Designing a small binder for a calcineurin-like phosphoesterase

A leucine on one of the target's strands sits in the middle of this site, with binder side chains gathered around it and binder backbone hydrogen-bonded to its own. The target is a calcineurin-like phosphoesterase domain-containing protein from Micrococcales, possibly just one domain of it, and the binder is a 92-residue miniprotein. All structures and outcomes here are computed, and none reflects a measured affinity.

Target sequence: MSLVLIADTHLPKRAKQLPEPLWRAVDAADVVIHAGDWVDEATLDALEARSRRLIGVYGNNDGAGLRARLPEVARAEIAGIRIAA

Starting binder: SIYIEFLGVLIRIRLKYVKDDDDDDDDVTLIRLEVYNEDTGDEKEYVLKLSENEKEIISPSSNVLIEVKAITVAEDGSGFAPVDLDIREKQQ

Backbone model:
Amino acid sequence: MSLVLIADTHLPKRAKQLPEPLWRAVDAADVVIHAGDWVDEATLDALEARSRRLIGVYGNNDGAGLRARLPEVARAEIAGIRIAA
Amino acid sequence: SIYIEFLGVLIRIRLKYVKDDDDDDDDVTLIRLEVYNEDTGDEKEYVLKLSENEKEIISPSSNVLIEVKAITVAEDGSGFAPVDLDIREKQQ
Repeated sequence: MSLVLIADTHLPKRAKQLPEPLWRAVDAADVVIHAGDWVDEATLDALEARSRRLIGVYGNNDGAGLRARLPEVARAEIAGIRIAA
Repeated sequence: SIYIEFLGVLIRIRLKYVKDDDDDDDDVTLIRLEVYNEDTGDEKEYVLKLSENEKEIISPSSNVLIEVKAITVAEDGSGFAPVDLDIREKQQ
């Protein structure tokens, strides 16, 4: 099973999107896990739209919009693999 | 932290982007995997230091293989360390 693991997303001020090599990995992954500290809600929107399965949690630096949409902890079981974030 | 459990192996995964101020070296992704074997009680730690597109295969138990690859990030100074992880059962 292929997973893409992301945390602490820090984009330069001028960047509006995640880099293309990451998107290629996301497109190929069975599961995408983002463990918190997103850039913004647009990043969450984009990952939700392109991931086969997204497991996301908020982190310490995430604002109210992200905290309203994401849990603090998440658990899943996929193909006999148990995941927590 | 991200936790993964498969075939009696519990893995705690921590990612860190290491920006290299040295002109000769590329930035690296530091991946720490703390592994606990639930059947034996054994504990092991893997600390992987991977440059762009490098990968490493570890075998945390007789039944489990993990392939870890650092994903290429943009050169414009993003400070995060995405990782491609393939976890699978060993076949005889």

That leucine is target L5, contacted by binder I2, I13, L15 and L85. The binder pairs with two target strands through backbone hydrogen bonds: its V83, L85 and I87 bond to target L5, L3 and M1, and its Y3 and E5 to target A84 and R82. Binder E5 also forms a salt bridge with R82. Nearby, a binder loop carrying I71 and F80 covers the target's helical P21, L22 and A25 and the neighbouring loop.

Every replacement is in the binder. Each variant is made from the running best, initially the starting design, and compared with it. Replacements are carried forward only when the variant ranks better.

A74S+D76G ranks about the same as the start. Binder position 74 has no lasting target contact with either residue, and position 76 trades a faint touch on target P12 for one on R14. Little is at stake in either contact.

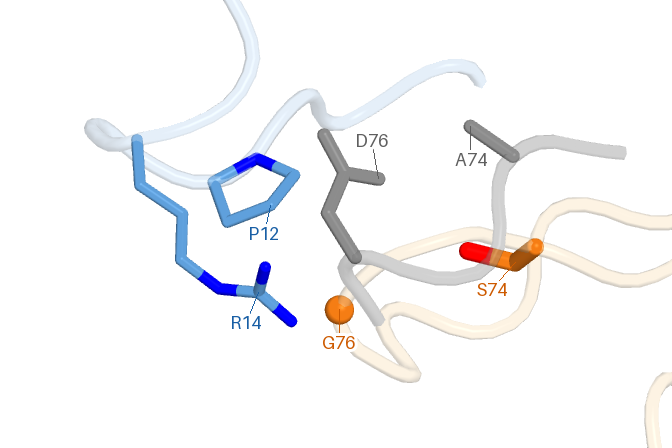
D76G and A74S near target P12 and R14, with the old binder laid onto the new pose; old side chains are gray, new ones orange and target residues blue. Each close-up shows one of several predicted models, with close polar atoms joined by dashes; a bond that most other predictions lack is treated as absent in the text.

I2Y+V83Y+I87S is far less likely to bind, by the model, which cannot place it with confidence. Binder I2 had rested against target L5, I33 and A35, while V83 and I87 belonged to the strand pairing. Crowding by the tyrosines and loss of nonpolar surface with serine are both plausible causes.

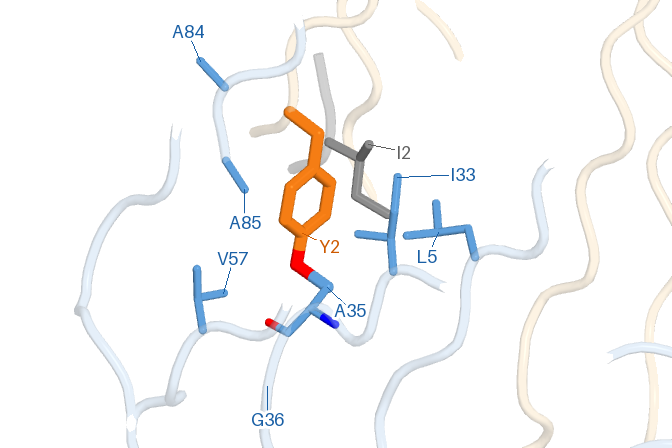
I2Y with target L5, I33, A35 and neighbouring residues.

With I4L+R14E+T72P the ranking holds level. Binder I4 only grazed the target, whereas leucine settles against target I81 and I83. Binder position 14 stays off the interface, and proline at 72 keeps the contact with target P21. Binder D84 and D86 lose their hydrogen bonds to target S2 and M1, which may offset the added packing.

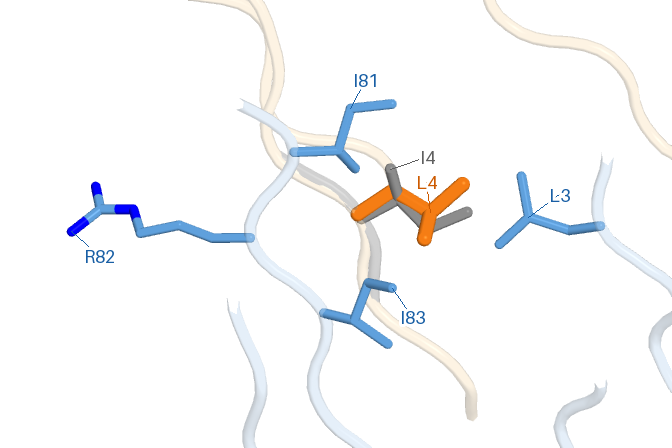
I4L with target L3, I81, R82 and I83.

I4F+I13F+I87T ranks far worse. Binder F4 reaches target L3, L5, I33, I81 and I83, and F13 still meets L5. Binder T87 keeps the backbone bond to target M1 but loses the contact with L3. The rings may crowd the interface, or threonine may be too small and polar; touching more residues is no guarantee of a better fit.

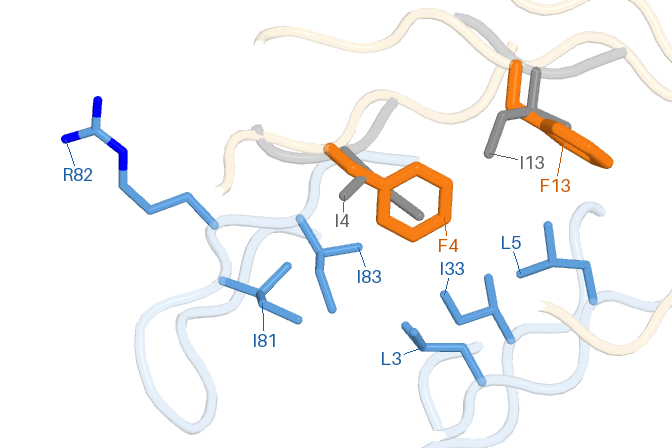
I4F and I13F with target L3, L5, I33, I81 and I83.

Y3L+S78V leaves the ranking essentially unchanged. The new leucine keeps the backbone bond to target A84, which needs no particular side chain, and also leans against that residue. Binder position 78 stays marginal, brushing target P19 instead of H10.

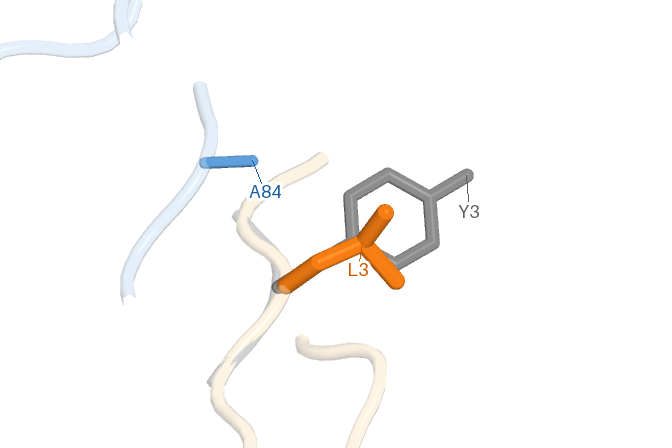
Y3L beside target A84.

F6Y+F80W is about as likely to bind as the running best, by the model. Binder Y6 meets target G80 and I81 just as phenylalanine did. Binder W80 keeps target T9, P19 and L22 and adds L18. Both positions seem to have room for a larger aromatic group.

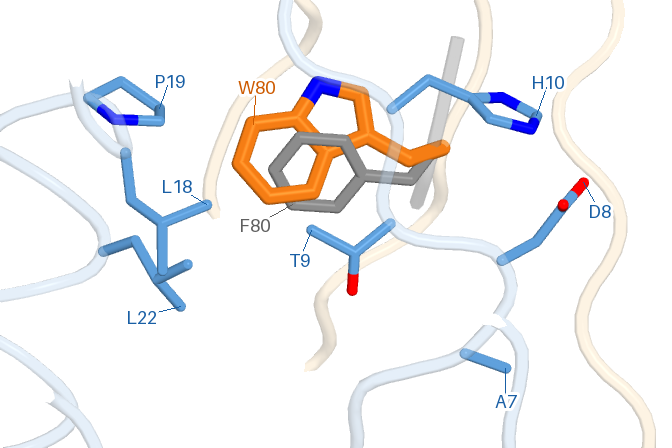
F80W among target T9, L18, P19 and L22.

G79S+F80P+D84T also ranks about the same. Binder P80 gives up the ring's contacts with target T9, P19 and L22 and touches D8 instead. Binder T84 loses the hydrogen bond to target S2, and S79 remains peripheral. New contacts from binder P82 to target I6 and binder V83 to target L5 may compensate.

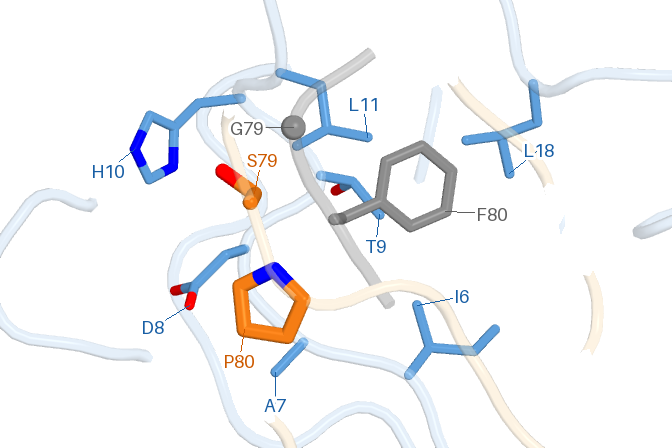
F80P and G79S beside the target stretch from I6 to L11.

I4L+F6W+G79R ranks better and becomes the running best. Binder L4 again fits against target I81 and I83, W6 keeps I81 but leaves G80, and R79 only skims target D8, with no salt bridge evident. Binder Y3, F80 and I87 gain contacts with target A84, D8 and M1 respectively, while binder D84 and D86 lose their hydrogen bonds. I4L appeared earlier without a gain, so its partners or the combination may matter.

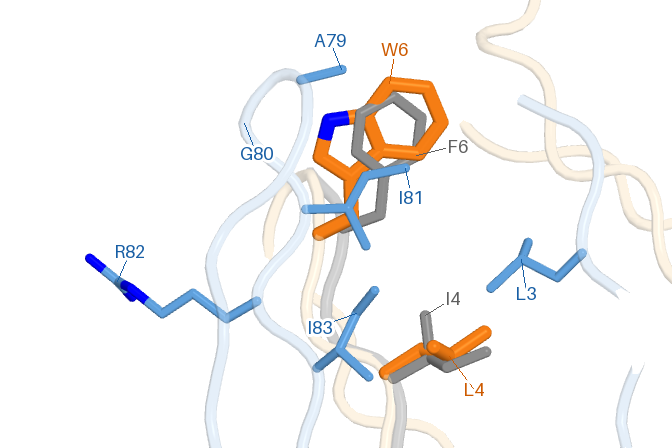
I4L and F6W with target L3 and the stretch from A79 to I83.

L4A+I87T drops far down the ranking, and the binder adopts a different pose. Alanine at 4 no longer reaches target I81 and I83. Binder T87 loses the backbone pairing with target M1 and instead hydrogen-bonds to the backbone of target A79. Shrinking two nonpolar side chains probably loosens what held the strands in place.

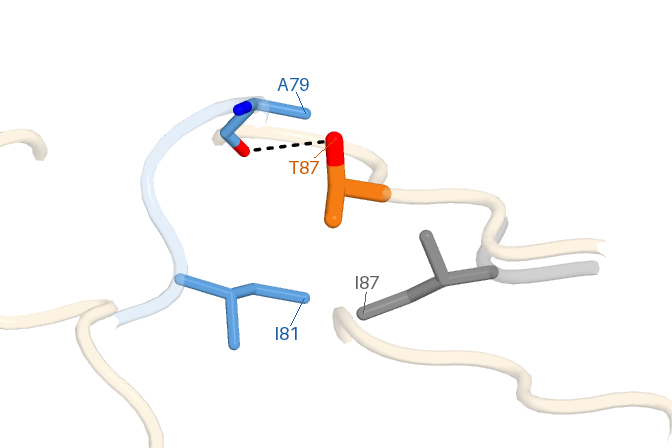
I87T near target A79 and I81, with the old binder laid onto the new pose.

By the model, I71A+E75V is less likely to bind. Binder I71 had covered target P21, L22 and A25, and alanine keeps no steady hold on them. Binder V75 finds new contacts with target L11 and P19, but these apparently do not make up for the uncovered helix.

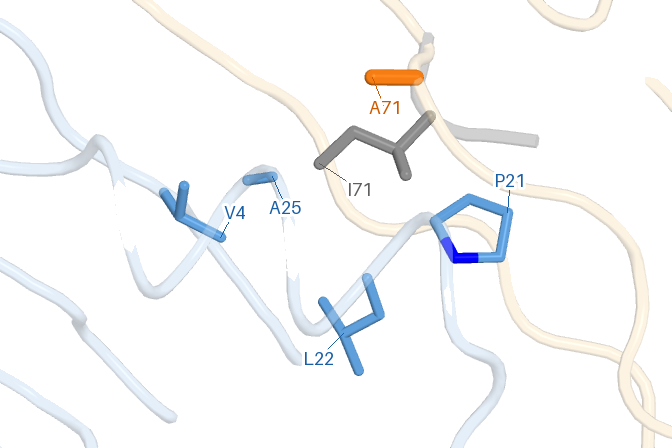
I71A with target V4, P21, L22 and A25.

I71G+D76V ranks worse too. Glycine has no side chain to offer the same target helix. Binder V76 gains target L11 and binder S78 hydrogen-bonds to the backbone of target D8, but binder V73 loses target P19. The shared loss of I71 suggests that its nonpolar bulk matters.

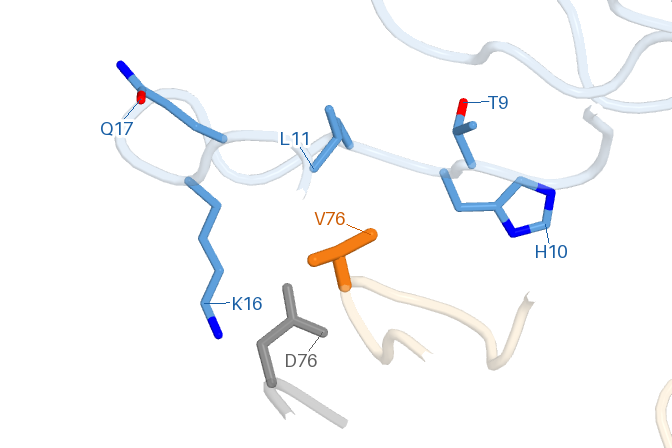
D76V near target T9, H10, L11, K16 and Q17, with the old binder laid onto the new pose.

For L4I+I71T+L85M the ranking is worse. Binder position 4 goes back to grazing the target, and T71 only brushes target P21, L22 and A25. Binder M85 keeps its backbone bond and lies against target L3 and L5. Threonine is branched like isoleucine but smaller and polar, so it probably suits the helix less, though the reversal at 4 may contribute.

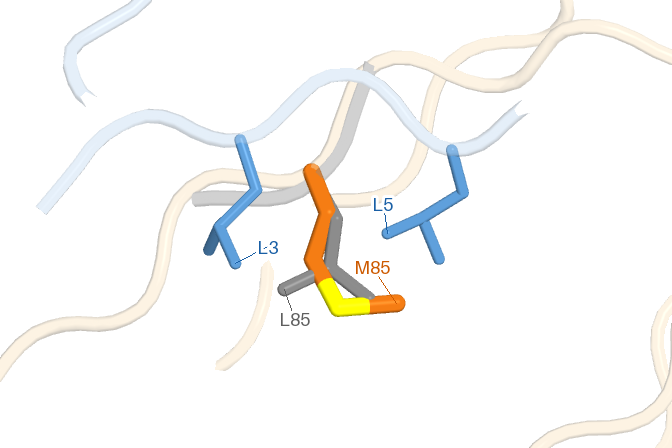
L85M with target L3 and L5.

I13S+V83A is far less likely to bind, by the model, and yields no reliable pose. Binder I13 had touched target L5, and binder V83 had paired with its backbone. Alanine can still make backbone bonds, but it favors strands less than valine does, and both replacements remove nonpolar bulk near L5.

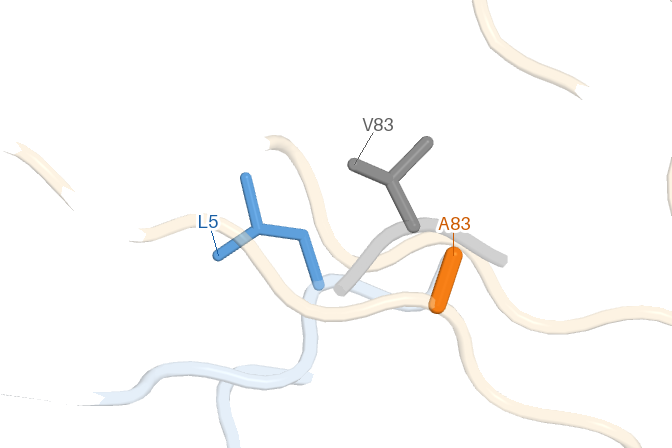
V83A beside target L5, with the variant laid onto the earlier design's pose.

L4H+V83T+D86I ranks far worse, again without a trustworthy placement. Binder D86 had little contact to lose. The likelier causes are polar histidine where leucine met target I81 and I83, and a threonine hydroxyl beside target L5, since polar groups are costly to bury without partners.

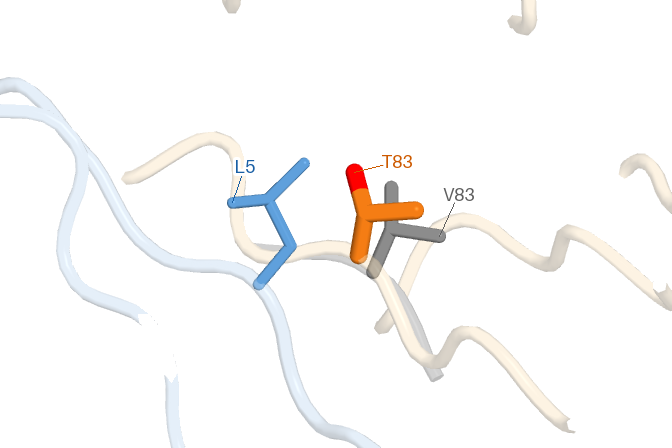
V83T beside target L5.

N63K+D76N ranks better and takes over as the running best. Binder position 63 has no steady target contact before or after. Binder N76 rests against target A15, where aspartate only skimmed P12 and P19, although binder L4 loses target I81. A neutral amide may sit more comfortably against this loop than a charge does, but an indirect effect of K63 cannot be excluded.

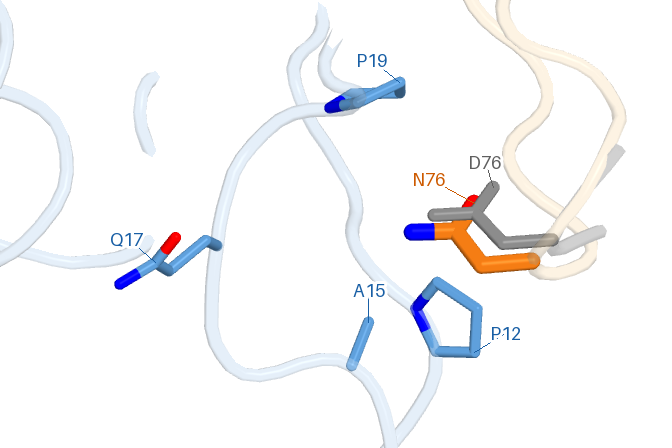
D76N with target P12, A15, Q17 and P19.

G8N+L15F is more likely to bind, by the model, and is carried forward. Binder position 8 stays clear of the target. Binder L15 touched only target L5, while phenylalanine spans L5, I6 and A7. Binder V83 gains side-chain contact with target L5 as binder L85 loses it. The ring's broader cover of the strand is a plausible cause, though it is not tested alone.

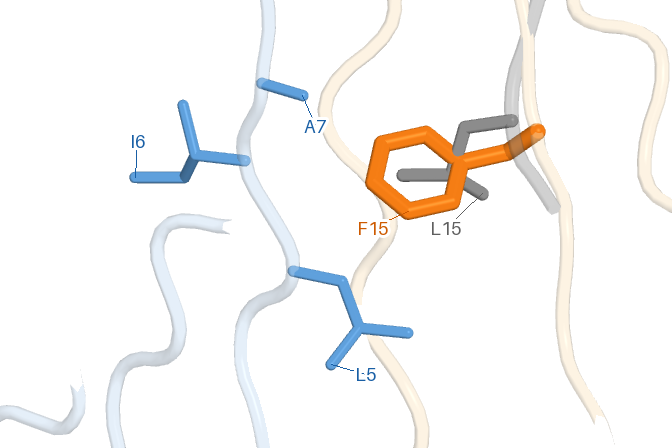
L15F with target L5, I6 and A7.

That variant is the best overall. It carries I4L+F6W+G8N+L15F+N63K+D76N+G79R, ranks far better than the start, and has a confidently predicted interface.

Final binder: SIYLEWLNVLIRIRFKYVKDDDDDDDDVTLIRLEVYNEDTGDEKEYVLKLSENEKEIISPSSKVLIEVKAITVAENGSRFAPVDLDIREKQQ

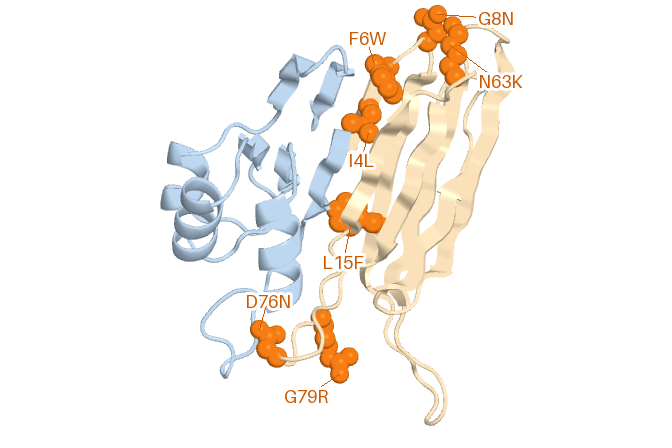
The final complex, with the target pale blue, the binder pale orange and side chains that differ from the start as orange spheres.

The predictions favor a binder that pairs with both target strands, through binder positions 3 and 5 on one side and 83, 85 and 87 on the other, and surrounds target L5 with nonpolar side chains: I2, I13, F15 and V83. They favor leucine at binder position 4 near target I83, an aromatic residue at 6 against target I81, and isoleucine at 71 over the target helix. In the binder loop, N76 hydrogen-bonds to the backbone of target Q17, while position 80 tolerates quite different shapes. The salt bridge from binder E5 to target R82 persists but is never tested.

The predictions disfavor small or polar residues at binder positions 4, 13, 71, 83 and 87, and aromatic rings at 2, 4, 13 and 83. Each of those replacements comes with others, so these cautions are inferences from combinations.